# Exploring a nanobody interface with a ketosteroid isomerase-like protein

The surface our nanobody covered was a patchwork of helices, strands and loops, where aromatic and aliphatic side chains lay among several acidic ones. It belonged to a ketosteroid isomerase-like protein from Prauserella.

Target sequence: MSVTVCWDVDAQQPPARVAALRSMEAVAAGDKQRWLDLFDPTAVIEDPVGPSGFDEEGKGHHGADGISAFWDLTIANVQRFRFVVHDSHAGGDEVANVATITTLFDGGYRVDTDCVIVYKAGSDGRLLSVRAFWEPERAAATARQDDDTSP

Starting nanobody: EVQLQASGGGFVQPGGSLRLSCAASGSISSFRFMGWFRQAPGKEREFVSAITTSSSGISYYADSVKGRFTISRDNSKNTVYLQMNSLRAEDTATYYCAPAPPRGLGPNPKYWGQGTQVTVSS

Predicted starting complex, target first:
Amino acid sequence: MSVTVCWDVDAQQPPARVAALRSMEAVAAGDKQRWLDLFDPTAVIEDPVGPSGFDEEGKGHHGADGISAFWDLTIANVQRFRFVVHDSHAGGDEVANVATITTLFDGGYRVDTDCVIVYKAGSDGRLLSVRAFWEPERAAATARQDDDTSP
Amino acid sequence: EVQLQASGGGFVQPGGSLRLSCAASGSISSFRFMGWFRQAPGKEREFVSAITTSSSGISYYADSVKGRFTISRDNSKNTVYLQMNSLRAEDTATYYCAPAPPRGLGPNPKYWGQGTQVTVSS
């Protein structure tokens, strides 16, 4: 299963929790346009939050163009995603998910990213922000082969 | 298609230094990250360091090498370097360079070369 969550998806949930699930499902499906449609035109993605090789000034990926570029920078280069949400806490128009994102690469190589992701949704249910807290060096340390394809 | 060749390995005493080079046959700018990885006998290949190909040159290190190893690059030569100081027996491994995919900085097995051997022993 590509997306595993810790809540009843058939029960009524806060809008930000629903939006977070839709985002993970679109990413796991590799469906860029479906994913882009989830965002408000003013939305900001910070992933990871702060200055990094993914966002050198740490100012986030802004609006439709910035969010599209973020997909091309990161999501487009992964063969398969798996999401496991271990815990989820809602407050106001936001939700914080405690999650592990597994990225699978060609040749059976995988990396786990343990993270906290805070999603904010507008009154229309579209994402206003996604702020992912994770540490690239910690994620890189989890890298391993699923089969014996390395030299 | 870009080919990567790691070199500069050798035999060194504990506390010594080596500088590894990763020469690319073409432009490395199409990769967001270039990385160093190593594999000791009987162990899985592990992450050592990565650097962005952008002008900022943002770098990352495994905890076991932080403070001792420095990754750098020279874009005019399409080359990435790993300066290894204060070497320990535990650093003994074959070292490989490869692009590191942006999500998670894992190695891209498409670009594995033969690597270069580093042996740290008294």

Every structure and binding effect here was computed, not measured. Residues are numbered sequentially along each chain, not by an antibody scheme. Each mutant was built on and compared with the best design so far, which I call the reference, beginning with the starting nanobody.

## R103L

We began in the binder's CDR3, where R103 formed a salt bridge with target D47 and rested against V78, T103 and W134. With R103L, predicted binding stayed put, and so did the reference. Leucine gave up the salt bridge and touched target T74, V78, F81 and W134, so nonpolar contact may have made up for the lost charge pair.

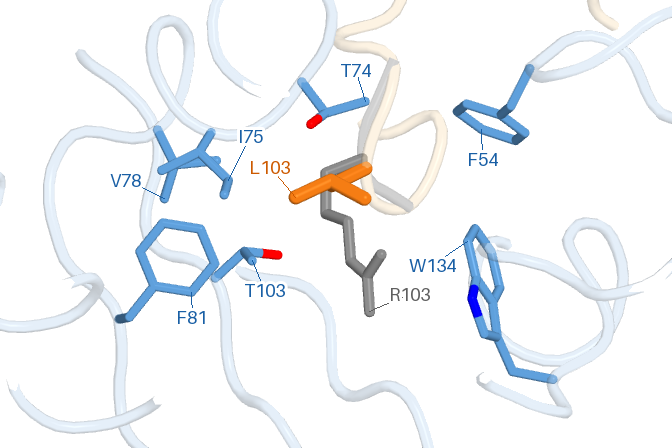
R103L, with the old side chain in gray, the new one in orange, and target residues including V78, F81 and W134 in blue. Each close-up shows one of several predicted models, with close polar atoms joined by dashes; the text follows the consensus of the predictions, so the two can differ.

## P102Y and P107K

Two CDR3 prolines changed together: P102 had touched target F54, L73 and T74, and P107 had lain against Y109. Carrying both mutations, the binder formed a weaker predicted interaction than the reference. The tyrosine hydrogen-bonded to target D47 but left F54 and L73, while the lysine only grazed Y109. Losing the prolines' packing, or their rigidity, probably outweighed the new bond.

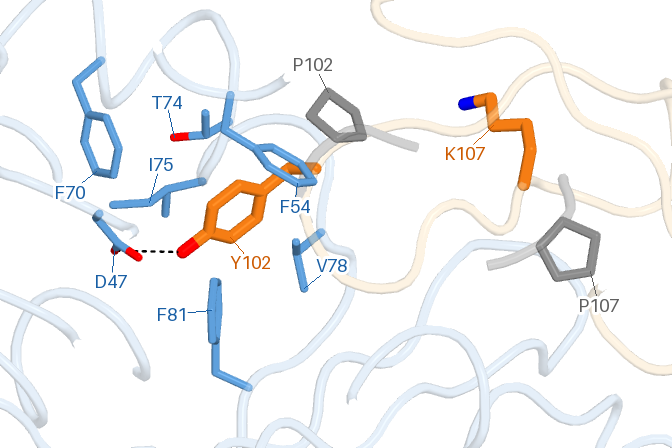
P102Y and P107K, with target residues including D47, F54, T74 and F81.

## S54G and S56R

In CDR2, S54 and S56 each hydrogen-bonded to target E56. With S54G and S56R, this was likely a poorer binder than the reference, by prediction. Both bonds vanished, and the arginine lay against E56 without forming a salt bridge. An opposite charge apparently could not replace well-placed hydroxyls.

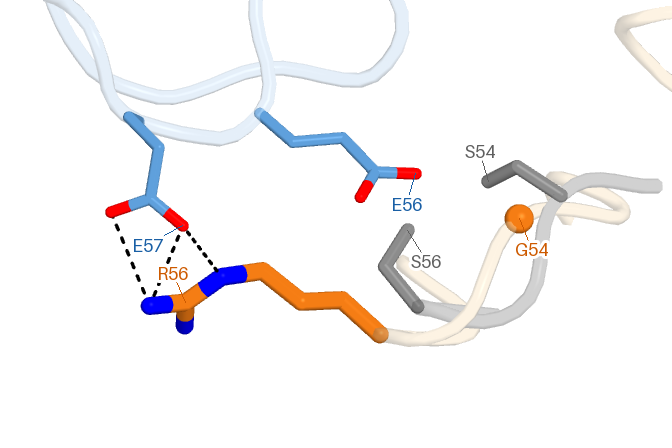
S54G and S56R beside target E56 and E57.

## P102L and P109E

Back in CDR3, P102 sat against target F54, L73 and T74, and P109 against D106. After P102L and P109E, computed binding held level, and neither was kept. Leucine retained only F54, and glutamate skimmed target D106, G107 and Q145. The thinner contacts did not explain this tolerance.

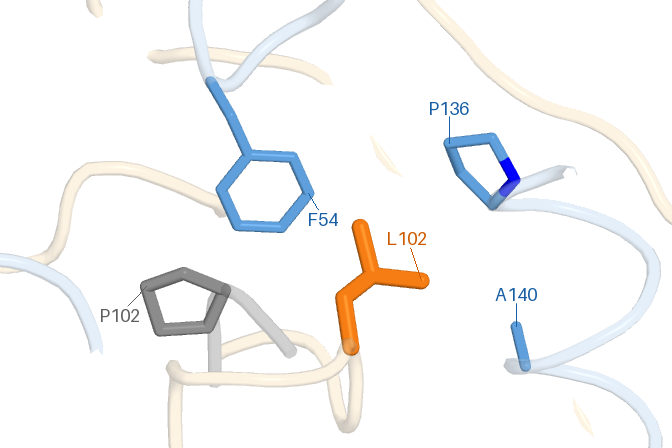
P102L near target F54, P136 and A140, with the old binder laid onto the new pose.

## G106V

G106 in CDR3 made only glancing contact with target V111 and A143. Carrying G106V, the binder formed a stronger predicted interaction, and this mutant became the reference. Valine settled against target F105 and Y109, although binder P102 lost touch with T74. Covering two aromatic rings with a compact nonpolar group probably supplied the gain.

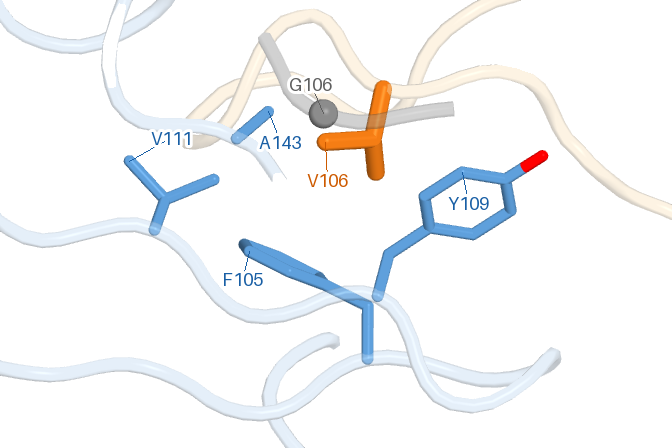
G106V among target F105, Y109, V111 and A143.

## S54L and P101H

S54 in CDR2 hydrogen-bonded to target E56, while P101 in CDR3 leaned on target F105. S54L and P101H gave a binder predicted to be better, and both joined G106V in the reference. Leucine packed against E56, and histidine stayed on F105. Binder S56 gained a backbone hydrogen bond to E56, while I58 lost its contact there. The new bond may have helped, but neither mutation could be credited alone.

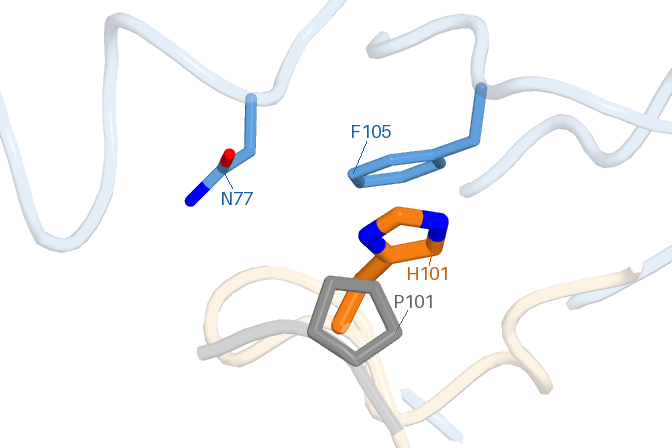
P101H beside target N77 and F105.

## G104F and V106W

In CDR3, G104 brushed target F105, V111 and A140, and V106 covered F105 and Y109. With G104F and V106W, predicted binding went down. Phenylalanine reached target V78, F81, T103 and F105, and tryptophan added V111 and A143. Despite further gains elsewhere, binder R32 lost target G53 and L73, and P102 lost F54. The two large rings may have shifted the binder off established contacts.

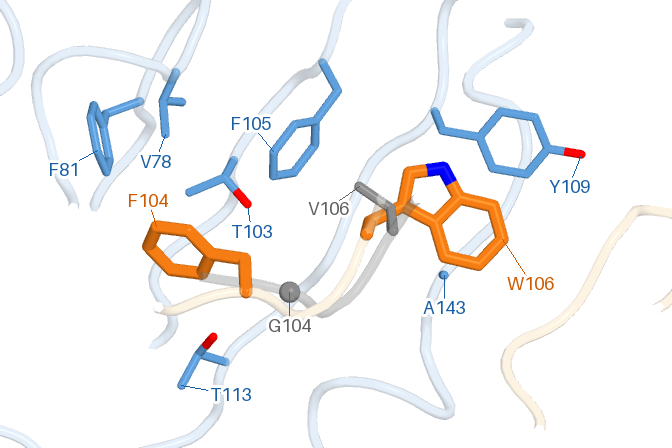
G104F and V106W, with target residues including V78, F81, F105 and Y109.

## R32K and S55Y

R32 in CDR1 hydrogen-bonded to the backbone of target G53 and touched L73; S55 in CDR2 scarcely reached E56. Carrying R32K and S55Y, the binder formed a weaker modelled interaction than the reference. Lysine lost the bond and most of the L73 contact. Tyrosine met E56, but neighbouring CDR2 contacts rearranged, and binder F33 left target F54. Either mutation could have been responsible.

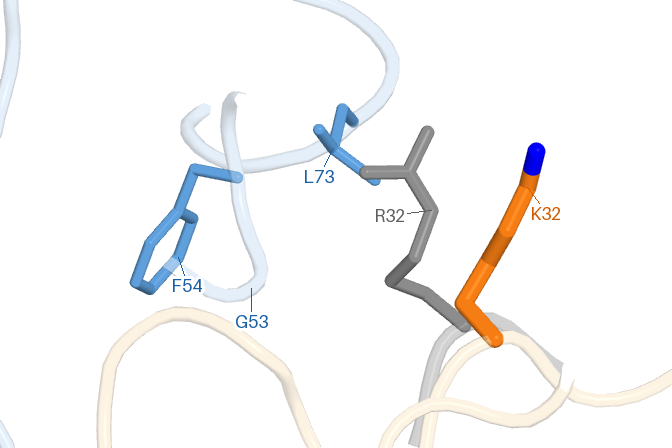
R32K near target G53, F54 and L73.

## G57S and R103E

G57 in CDR2 grazed target E56, while R103 in CDR3 paired with D47 and touched F105 and W134. G57S and R103E made what was predicted to be a poorer binder. Serine found no lasting partner, and glutamate lost the salt bridge and W134. Since leucine had earlier done without that bridge, I suspect the negative charge near target D47, although losing the flexible glycine may also have mattered.

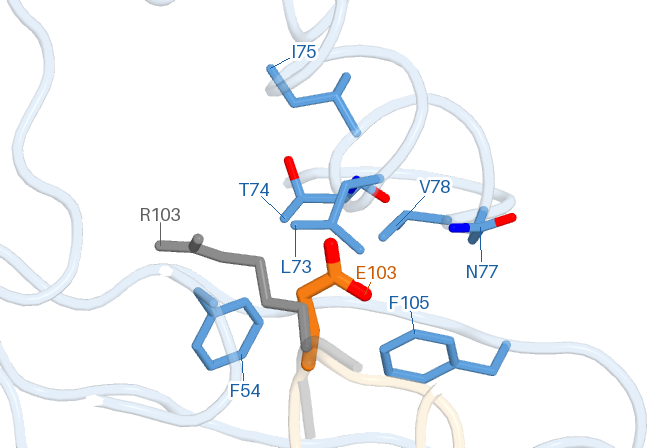
R103E, with target residues including T74, V78 and F105.

## L54M and P109S

L54 in CDR2 lay against target E56, and P109 in CDR3 against D106. With L54M and P109S, expected binding stayed about the same, and the reference stood. Methionine kept the E56 contact, while the serine and binder H101 both hydrogen-bonded to D106. Those bonds perhaps only replaced ones otherwise made with water.

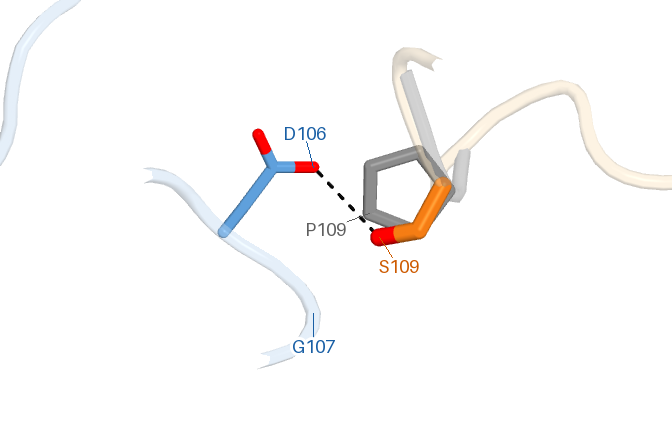
P109S beside target D106 and G107.

## L105I

L105 in CDR3 rested on A140, in a target helix. Carrying L105I, the binder formed a weaker computed interaction than the reference. Isoleucine kept A140 and added P136, so the contacts offered no explanation. Branching closer to the backbone may have suited the loop less well.

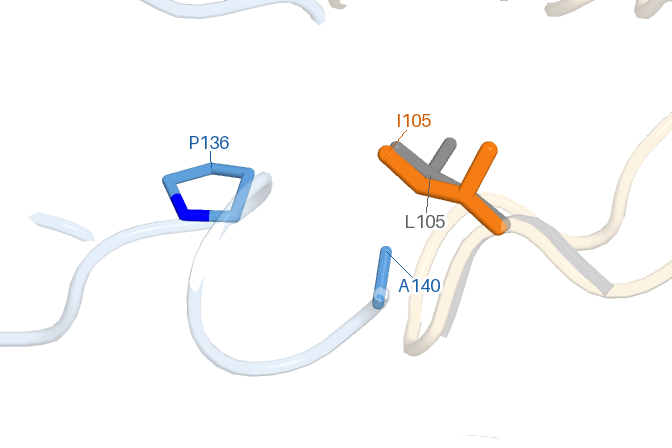
L105I against target P136 and A140.

## L105E

The same leucine, resting on target A140, next became glutamate. By prediction, this was a far poorer binder than the reference. Glutamate still touched A140, and binder P102 picked up target N77. The likely cost was placing a charge against nonpolar surface, with no partner to compensate.

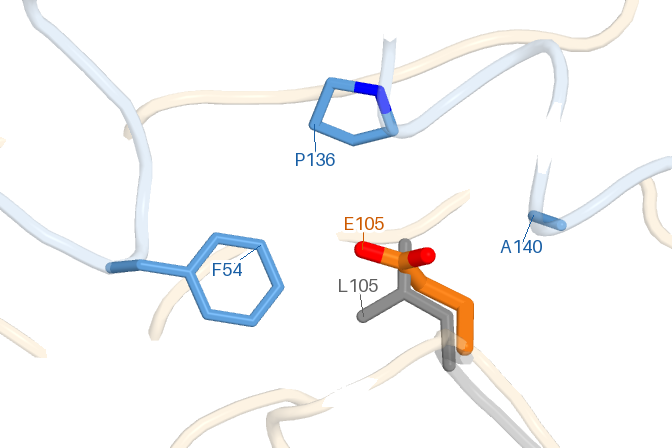
L105E near target F54, P136 and A140.

## T52H and I58A

In CDR2, T52 touched target G53, and I58 covered S52 and G53. With T52H and I58A, predicted binding fell steeply. Histidine hydrogen-bonded to the G53 backbone, but alanine hardly reached that loop. Target E56 also lost its contact with binder L54 and a hydrogen bond from S56. Adding bulk at one position while removing it at the other probably unseated CDR2.

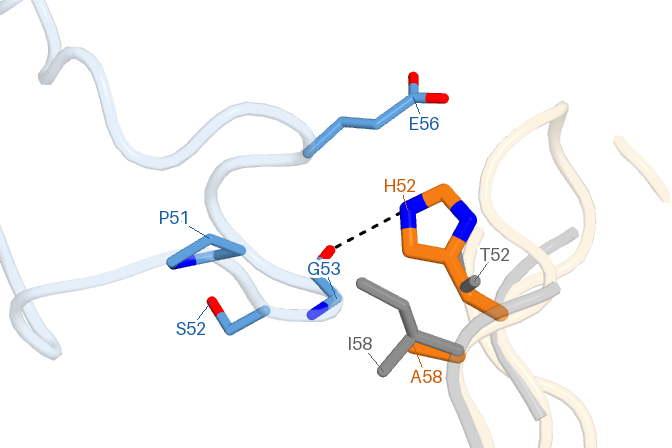
T52H and I58A along target P51, S52, G53 and E56.

## P102L and R103Y

In the reference CDR3, P102 touched target F54, and R103 bridged to D47 while contacting F105 and W134. Carrying P102L and R103Y, the binder formed a weaker predicted interaction. Leucine added target L73, tyrosine traded the salt bridge for a hydrogen bond, and binder R32 lost its bond to G53. P102L had been tolerated in another setting, which cast suspicion on the tyrosine or the combination.

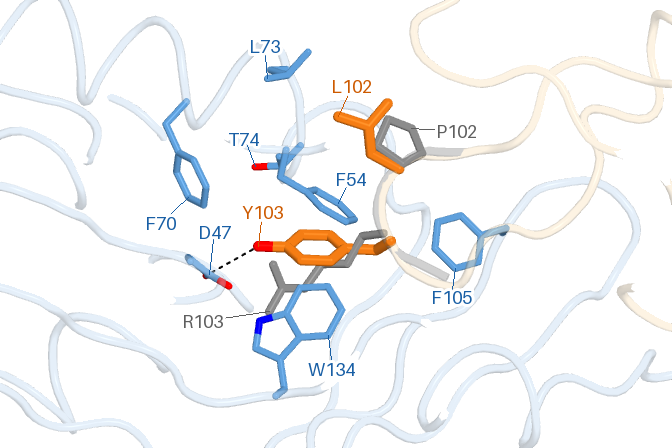
P102L and R103Y, with target residues including D47, F54, L73 and W134.

## L54I and K110A

L54 in CDR2 contacted target E56, whereas K110 in CDR3 had no consistent partner. With L54I and K110A, the binder was predicted to be on par with the reference, which was retained. Isoleucine drew back from E56, and alanine made no stable contact. New E56 contacts from binder G57 and I58 may have offset looser packing at 54 and 56.

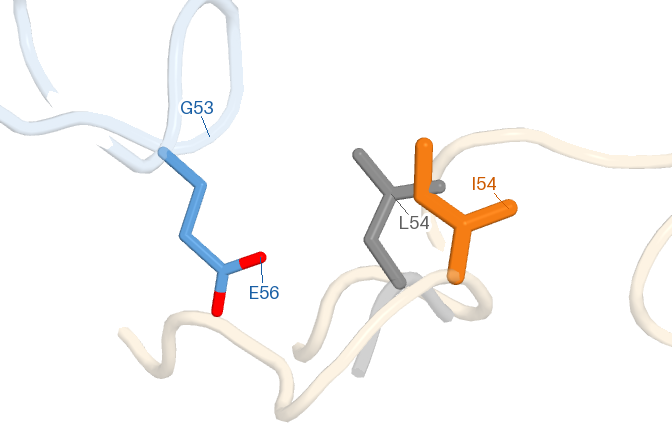
L54I near target G53 and E56.

## H101N and V106A

H101 and V106 in CDR3 both touched target F105, and the valine also met Y109. With H101N and V106A, modelled binding went down. The smaller side chains kept the same partners but presumably covered less of the rings. That fitted the earlier gain from valine, without separating the two mutations.

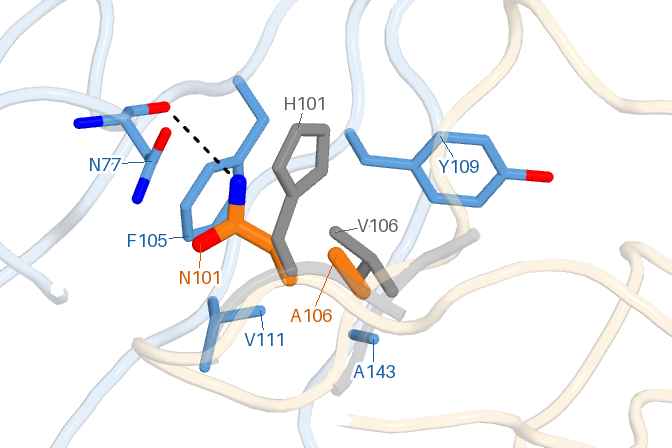
H101N and V106A, with target residues including N77, F105 and Y109.

## K110Y

K110 in CDR3, which held no lasting contact with the target, became tyrosine. The predicted interaction matched that of the reference, so lysine stayed. Tyrosine found no partner either, suggesting that this position lay outside the working interface.

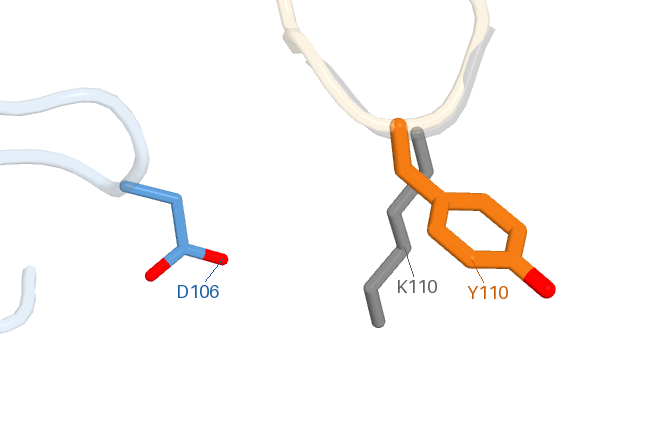
K110Y, shown with target D106.

## G104Y and P107R

In CDR3, G104 lightly touched target F105, V111 and A140, and P107 lay on Y109. G104Y and P107R gave a binder predicted to be far poorer than the reference. Tyrosine reached target V78, T103 and F105, while arginine barely met Y109. As in the mutant with phenylalanine at 104, new hydrogen bonds appeared elsewhere, but binder R32 lost its bond to G53 and P102 left F54. That repetition suggested crowding by a ring at 104, perhaps compounded by losing the proline.

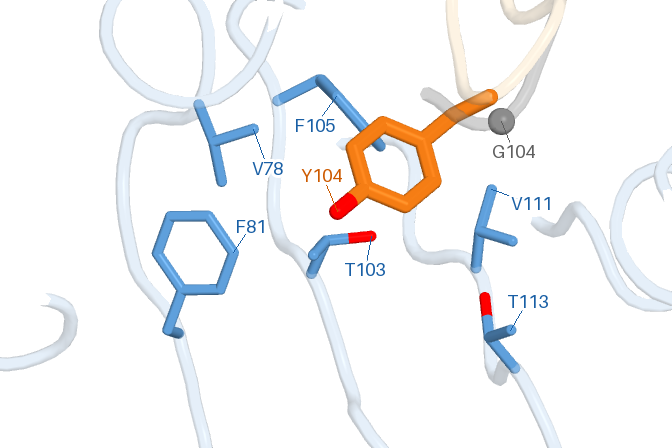
G104Y, with target residues including V78, F81, T103 and F105.

## The design with S54L, P101H and G106V

The best design overall carried S54L, P101H and G106V. It was predicted to bind far better than the starting nanobody, and its interface was modelled with confidence.

Final sequence: EVQLQASGGGFVQPGGSLRLSCAASGSISSFRFMGWFRQAPGKEREFVSAITTLSSGISYYADSVKGRFTISRDNSKNTVYLQMNSLRAEDTATYYCAPAHPRGLVPNPKYWGQGTQVTVSS

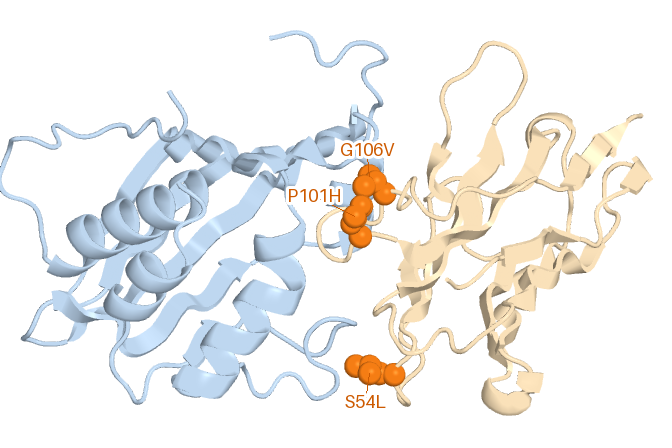
The whole final complex, with the target in pale blue, the binder in pale orange and the mutated side chains as orange spheres.

So what did this target want? In CDR3, the predictions favored moderately sized nonpolar side chains: valine at 106 against target F105 and Y109, and leucine at 105 against A140. Single mutations supported both choices. Evidence for keeping G104 and P107, and for H101 against target F105, came only from pairs. Position 103 accepted either arginine, paired with target D47, or a nonpolar leucine.

Around the target loop from S52 to E56, the favored design used hydrogen bonds from binder R32, S56 and Y60, and packing from F33, T52, L54 and I58. Framework Y61 and K66 held target E137, and F47 met A140, though none of the three was varied. Binder positions 109 and 110 were permissive, and 54 accepted several nonpolar side chains.

The predictions argued against isoleucine and especially glutamate at binder position 105. With the caution that paired mutations require, they also disfavored aromatic rings at 104, an acid at 103, and disturbing T52 and I58. Overall, they favored added packing that left the surrounding interface largely in place.